Substitutions in a minibinder against the putative sulfurtransferase YtwF

Target, YtwF: MKTVSINKNRLFLQHIIYTMADLSQQEWEEQLEKDSNAVILDVRTEEEVEEGIIPNSINIDIYKGQEFVEELEKLDKTKNYYVYCRSGARSGQACAIMKNLGFDKAFNLQGGFMNWEGETA

Starting binder, 65 residues: EKMLVILIAHYNSIKADTKMLLDDIEEGKGPSREEIRRRVDMIRKAEEVFMEDFKKYVKEQLAKQ

A model of the two together, with the target as the first chain:
């Protein structure tokens, strides 16, 4: 089994760029499990939350716009945030906002809740 | 600027959700009519909030003249 070195390096760099805040489900779960300073942040709508969550999530809906930011400003920015939405798209944007607001550690769940294979509540 | 980041993130989220809904409809195992209504309503509400925030931003920029 062998991959062309140049192609592998390009894919690796592209992956890093996409995942400076983005983690695969396995990476996200493994890191979360070992993280004693973690908060799970669900950025979906209340309607979506009512249909199921990752256990122990707090919910702040990104589609509330400026209110979303106001709620983020109340959070402890020294904690490590594990952020998800339905697909990963909204939560990727949430991570970008959080970095702009001075949160140093916000990790997006690639594939989102729709592909989540862990426990739900 | 903080407000611009919020506006861009909001727009990108709406764009992604809209595309995913269209893709899901075309997949042959399309969402139910009720699910489509819910997701369209979510997107419409998100657009309304975006416009409210955008109008505030413009008003604030004009006040800085």
């Amino acid at each position: 089994m062998k991959t062309v070195s140049i192609n592998k390096n390009r894919l690796f760099l592209q992956h890093i760029i996409y995942t400076m805040a983005d983690l695969s489900q396995q990476e996200w779960e493994e890191q979360l499990e070992k993280d004693s300073n973690a908060v799970i942040l669900d950025v979906r709508t209340e309607e979506e939350v009512e249909e199921g969550i990752i256990p122990n999530s707090i919910n702040i809906d990104i589609y509330k716009g400026q209110e979303f930011v106001e709620e983020l400003e109340k959070l402890d920015k020294t904690k490590n945030y594990y952020v998800y939405c339905r697909s990963g798209a909204r939560s990727g944007q949430a991570c970008a906002i959080m970095k702009n607001l001075g949160f140093d550690k916000a990790f997006n769940l690639q594939g989102g809740f729709m592909n989540w294979e862990g426990e739900t509540a | 600027e903080k407000m611009l980041v919020i506006l861009i993130a909001h727009y990108n989220s709406i764009k992604a959700d809209t595309k995913m809904l269209l893709d899901d409809i075309e997949e042959g195992k399309g969402p139910s009519r009720e699910e489509i209504r819910r997701r369209v309503d979510m997107i419409r509400k998100a657009e309304e909030v975006f416009m409210e925030d955008f109008k505030k931003y413009v008003k604030e920029q004009l006040a800085k003249q």

The binder lays two helices across the target. At the centre of the site is target Tyr63, which both helices touch. To one side the target presents the nonpolar Val69, Ile97 and Leu101, and to the other the charged Glu51, Arg86 and Arg90. All structures and binding outcomes here are computational predictions, not measurements. Each mutant is made from and compared with the working design, the best so far, which is initially the starting binder.

1. D53L replaces binder Asp53, a helix 2 residue that hydrogen-bonds to the backbone of target Gln66. The mutant is predicted to bind far more weakly, and its position on the target is uncertain. Leucine's side chain cannot make that bond, which may explain the loss.

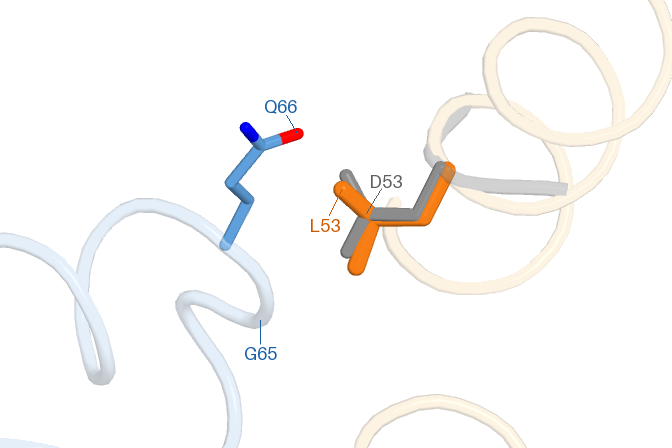
D53L overlaid on the working design's pose near target Gly65 and Gln66, with the old side chain gray, the new one orange and target residues blue. These views use one predicted model apiece and draw its polar contacts as dashes; the discussion ignores those that don't recur across predictions.

2. I6E/D53L pairs the same leucine with a change in helix 1, where binder Ile6 rests against target Val69. The pair is expected to hurt badly, and no reliable complex emerges. A charge probably suits this nonpolar contact poorly, but D53L alone could account for the result.

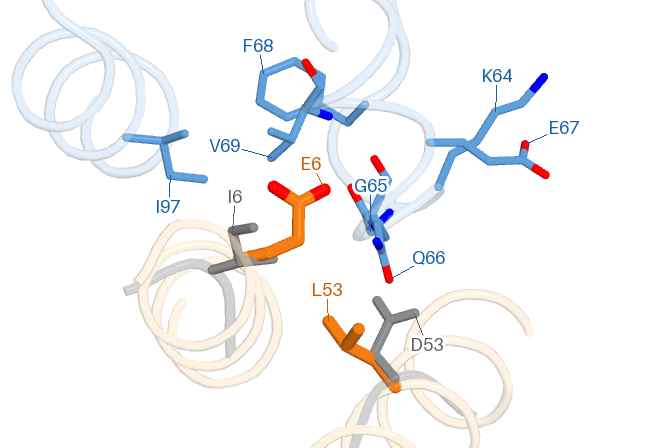
I6E/D53L overlaid on the working design's pose, with target Gln66, Val69 and Ile97.

3. D53N turns the aspartate that bonds to target Gln66 into a neutral amide of similar size. This is expected to reduce affinity sharply, leaving the binding arrangement unresolved. Taken with D53L, it suggests that the position needs the carboxylate itself.

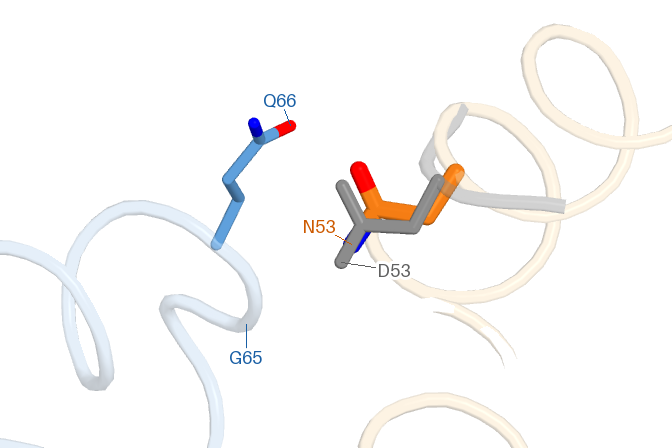
D53N beside target Gly65 and Gln66.

4. R38Y replaces binder Arg38 in helix 2, the salt-bridge partner of target Glu51. The mutant is expected to be a much weaker binder and cannot be placed with confidence. Tyrosine has no positive charge, so the lost ion pair is a likely cause.

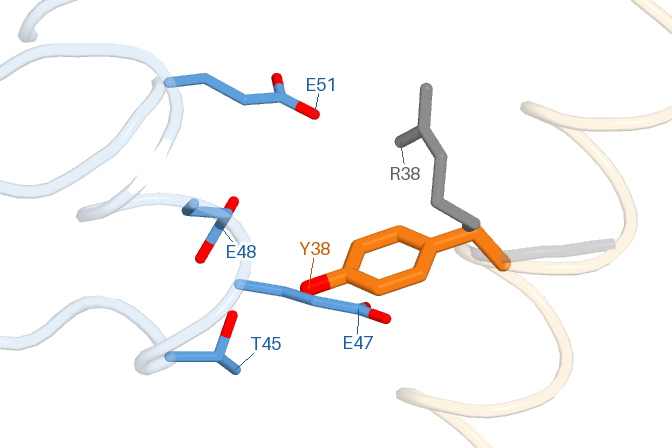
R38Y overlaid on the working design's pose, with target Thr45, Glu47, Glu48 and Glu51.

5. A9Y enlarges binder Ala9, which sits in helix 1 against target Gln93 and Ile97. Much weaker binding is predicted. The tyrosine keeps both neighbours and adds target Ala96, while binder Asp53 gains packing against target Gln66. However, binder Val5 loses target Asn100, and the Arg38 salt bridge breaks. The bulky ring may shift the whole binder.

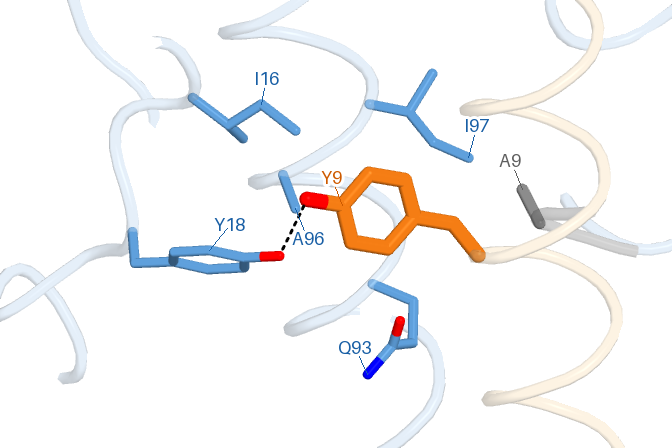
A9Y with target Gln93, Ala96 and Ile97.

6. I6N/V49W alters binder Ile6, next to target Val69, and Val49, which leans from helix 2 onto target Lys64. A large drop in affinity is expected, with no dependable geometry to inspect. Asparagine may weaken a nonpolar contact, or tryptophan may crowd the target loop; their effects cannot be separated.

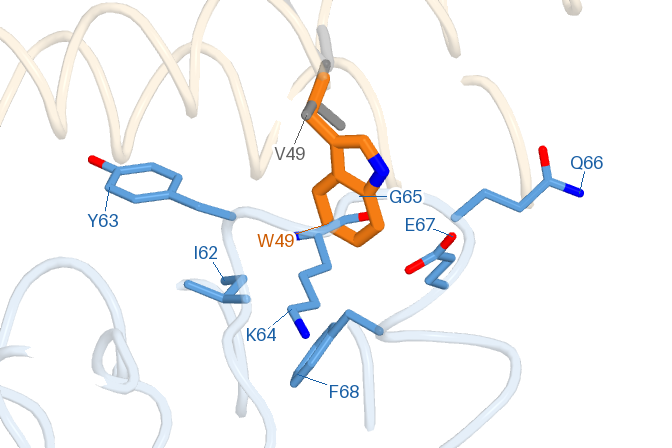
V49W overlaid on the working design's pose, with target Ile62 through Phe68.

7. V5Y/A16I enlarges two helix 1 residues: Val5, which touches target Ile97 and Asn100, and Ala16, which only grazes target Ala89. Together they are expected to hurt greatly, and the binder's placement becomes unclear. Either side chain could be too large for its space.

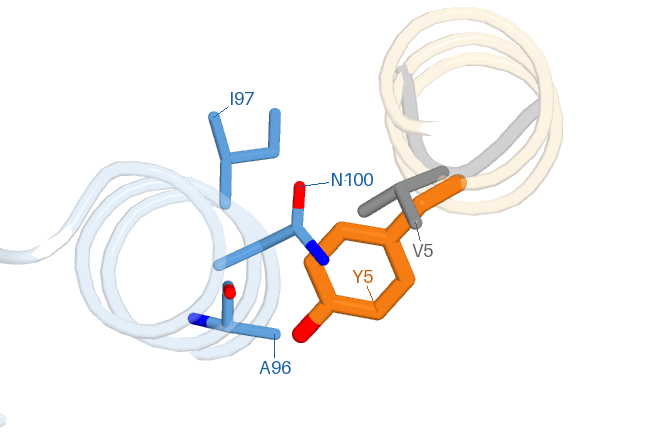
V5Y overlaid on the working design's pose, with target Ala96, Ile97 and Asn100.

8. D17L replaces binder Asp17 in helix 1, which lies against target Tyr63, hydrogen-bonds to it and forms a salt bridge with target Arg90. The mutant is predicted to bind much more weakly and yields no trustworthy complex. The likely reason is that leucine can make neither polar interaction.

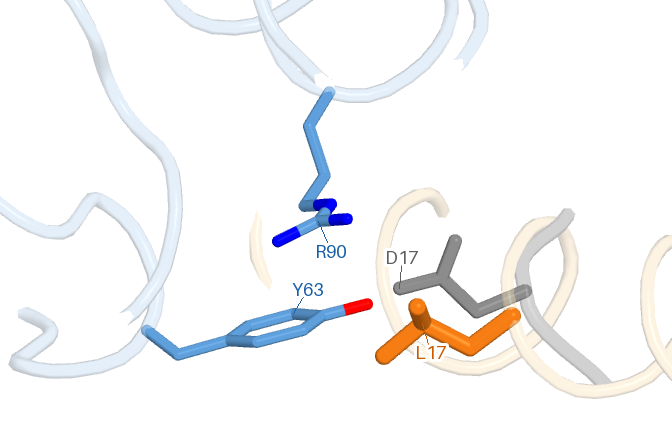
D17L overlaid on the working design's pose, with target Tyr63 and Arg90.

9. A9L/H10E changes adjacent helix 1 residues, Ala9 against target Gln93 and Ile97, and His10 against target Tyr63. A far weaker binder is expected, and its contacts cannot be read reliably. Crowding at position 9 would agree with A9Y, though a negative charge beside the target's ring could also contribute.

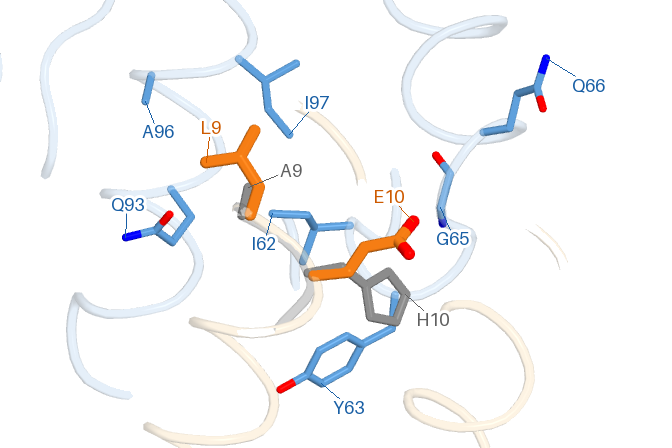
A9L/H10E overlaid on the working design's pose, with target Tyr63, Gln93 and Ile97.

10. E52R reverses the charge of binder Glu52, a helix 2 residue with no consistent target contact. The substitution is expected to enhance affinity. Arg52 forms a salt bridge with target Glu67, which apparently outweighs binder Asp53 now lying near that same negative charge. E52R joins the working design.

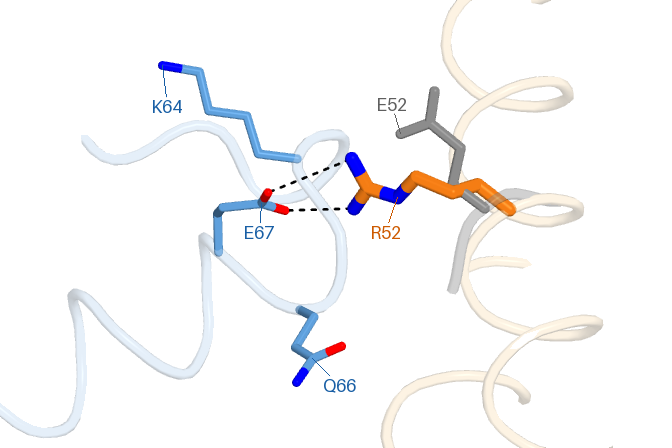
E52R with target Lys64, Gln66 and Glu67.

11. K45N replaces binder Lys45, which just brushes target Glu47 from helix 2. Predicted affinity is essentially unchanged. Asn45 finds no lasting partner, and binder Asp53 is no longer close to target Glu67. The lysine seems to contribute little, and K45N is not carried forward.

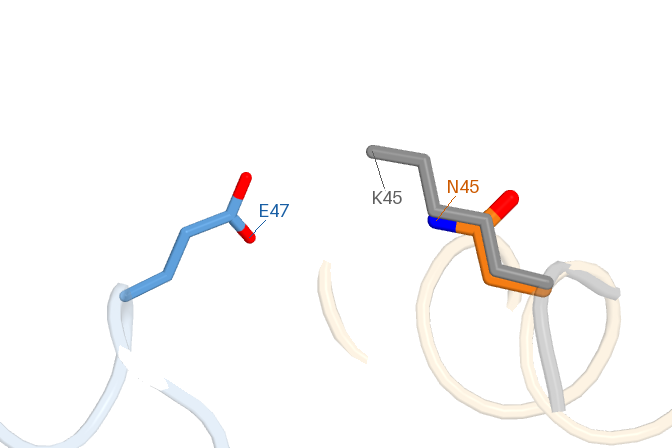
K45N near target Glu47.

12. R39P removes binder Arg39 from helix 2, where it lies near the similarly charged target Arg86. This is expected to reduce affinity severely. Pro39 makes no stable target contact, and the contacts do not explain the loss. Proline lacks a backbone amide hydrogen and may distort the helix, outweighing any relief of repulsion.

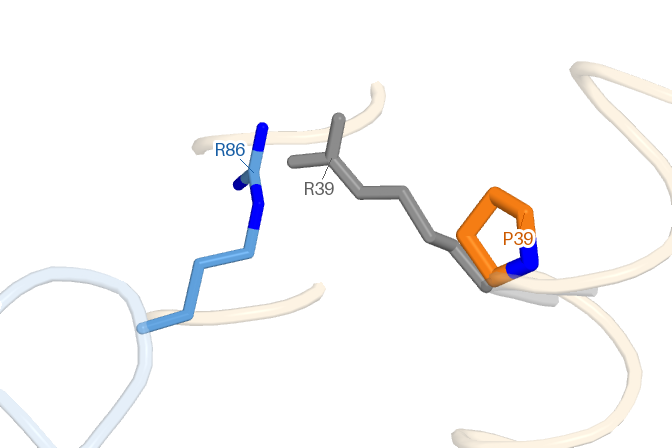
R39P near target Arg86.

13. D17W puts tryptophan in place of the aspartate that bonds to target Tyr63 and Arg90. Binding is predicted to be far weaker, with no well-defined complex. As leucine fares badly too, the missing carboxylate is the simplest explanation, perhaps compounded here by bulk.

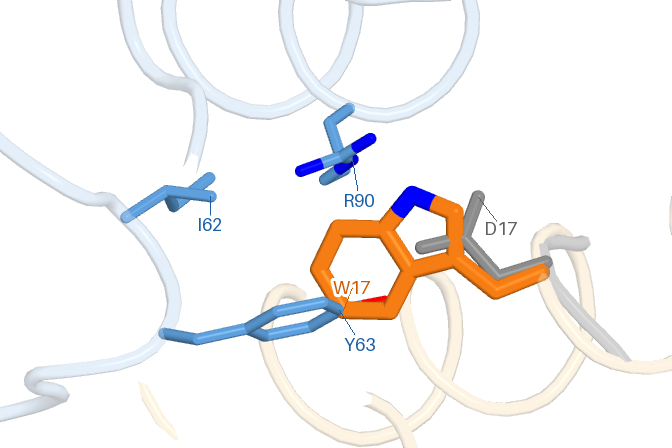
D17W overlaid on the working design's pose, with target Ile62, Tyr63 and Arg90.

14. I6L exchanges binder Ile6, against target Val69, for its isomer. The mutant is predicted to bind more tightly. Leu6 keeps Val69 and also reaches target Gly65 and Gln66, while binder Asp53 no longer sits near target Glu67. Branching farther from the backbone probably fits this surface better. The working design now carries I6L/E52R.

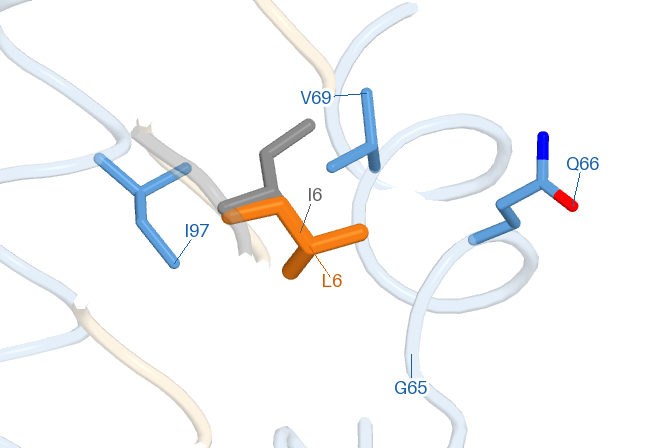
I6L with target Gly65, Gln66, Val69 and Ile97.

15. A46E replaces binder Ala46, whose methyl group meets target Tyr63 from helix 2. The substitution is expected to hurt considerably, and no convincing placement is found. Glutamate probably brings too much bulk, and a poorly solvated charge, into a tight space.

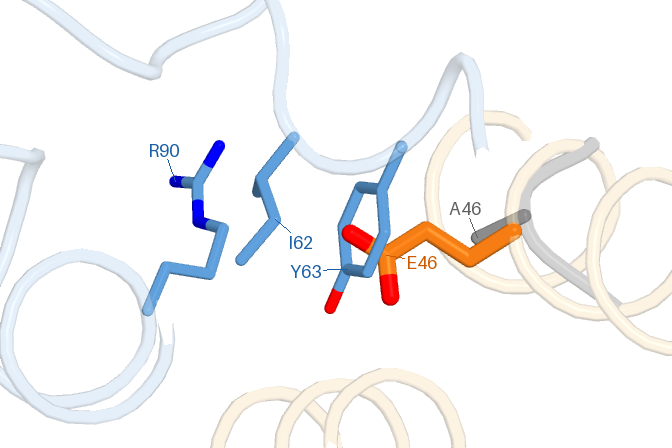
A46E overlaid on the working design's pose, with target Ile62, Tyr63 and Arg90.

16. H10M/D24E changes two helix 1 residues: His10, against target Tyr63, and Asp24, salt-bridged to target Arg86. The mutant is expected to be a stronger binder. Met10 touches target Gly65 as well as Tyr63, and Glu24 keeps the salt bridge, although binder Met20 loses contact with target Ser87. Flexible nonpolar packing or the longer acid could be responsible, as neither is tested alone. Both enter the working design.

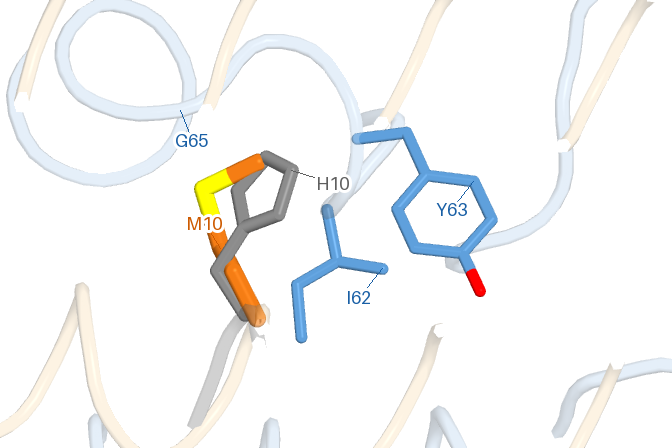
H10M with target Ile62, Tyr63 and Gly65.

The best design overall is mutant 16, which carries I6L/H10M/D24E/E52R and is predicted to bind far more tightly than the start, with a confidently modelled interface.

Final binder: EKMLVLLIAMYNSIKADTKMLLDEIEEGKGPSREEIRRRVDMIRKAEEVFMRDFKKYVKEQLAKQ

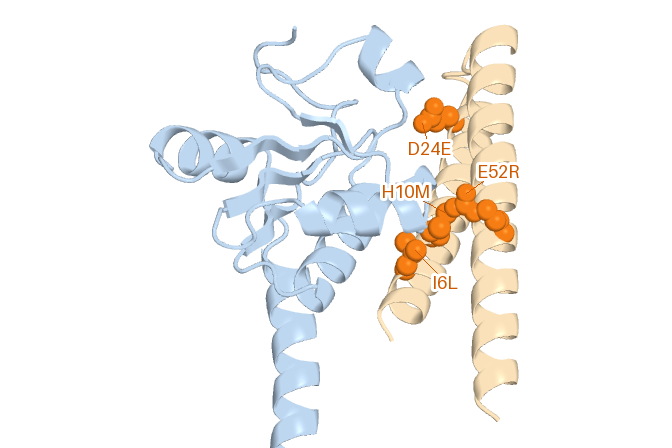
The final complex, with the target pale blue, the binder pale orange and the I6L/H10M/D24E/E52R side chains as orange spheres.

The predictions favor a binder that fits closely around target Tyr63, here through Met10, Ser13, Ile14, Asp17, Met42 and a small Ala46. Toward target Val69 and Ile97 they favor modest nonpolar side chains, with leucine at binder position 6 and alanine at 9. Binder Val5 and Val49 add packing, though neither is varied alone.

The favored polar residues each have a matched partner. Binder Asp17 pairs with target Tyr63 and Arg90, and binder Asp53 with the backbone of target Gln66. Arginines at binder positions 38 and 52 meet target Glu51 and Glu67, and an acid at 24 meets target Arg86. The predictions argue against giving up Asp17, Asp53 or Arg38, placing a large ring at 9 or glutamate at 46, and interrupting helix 2 with proline.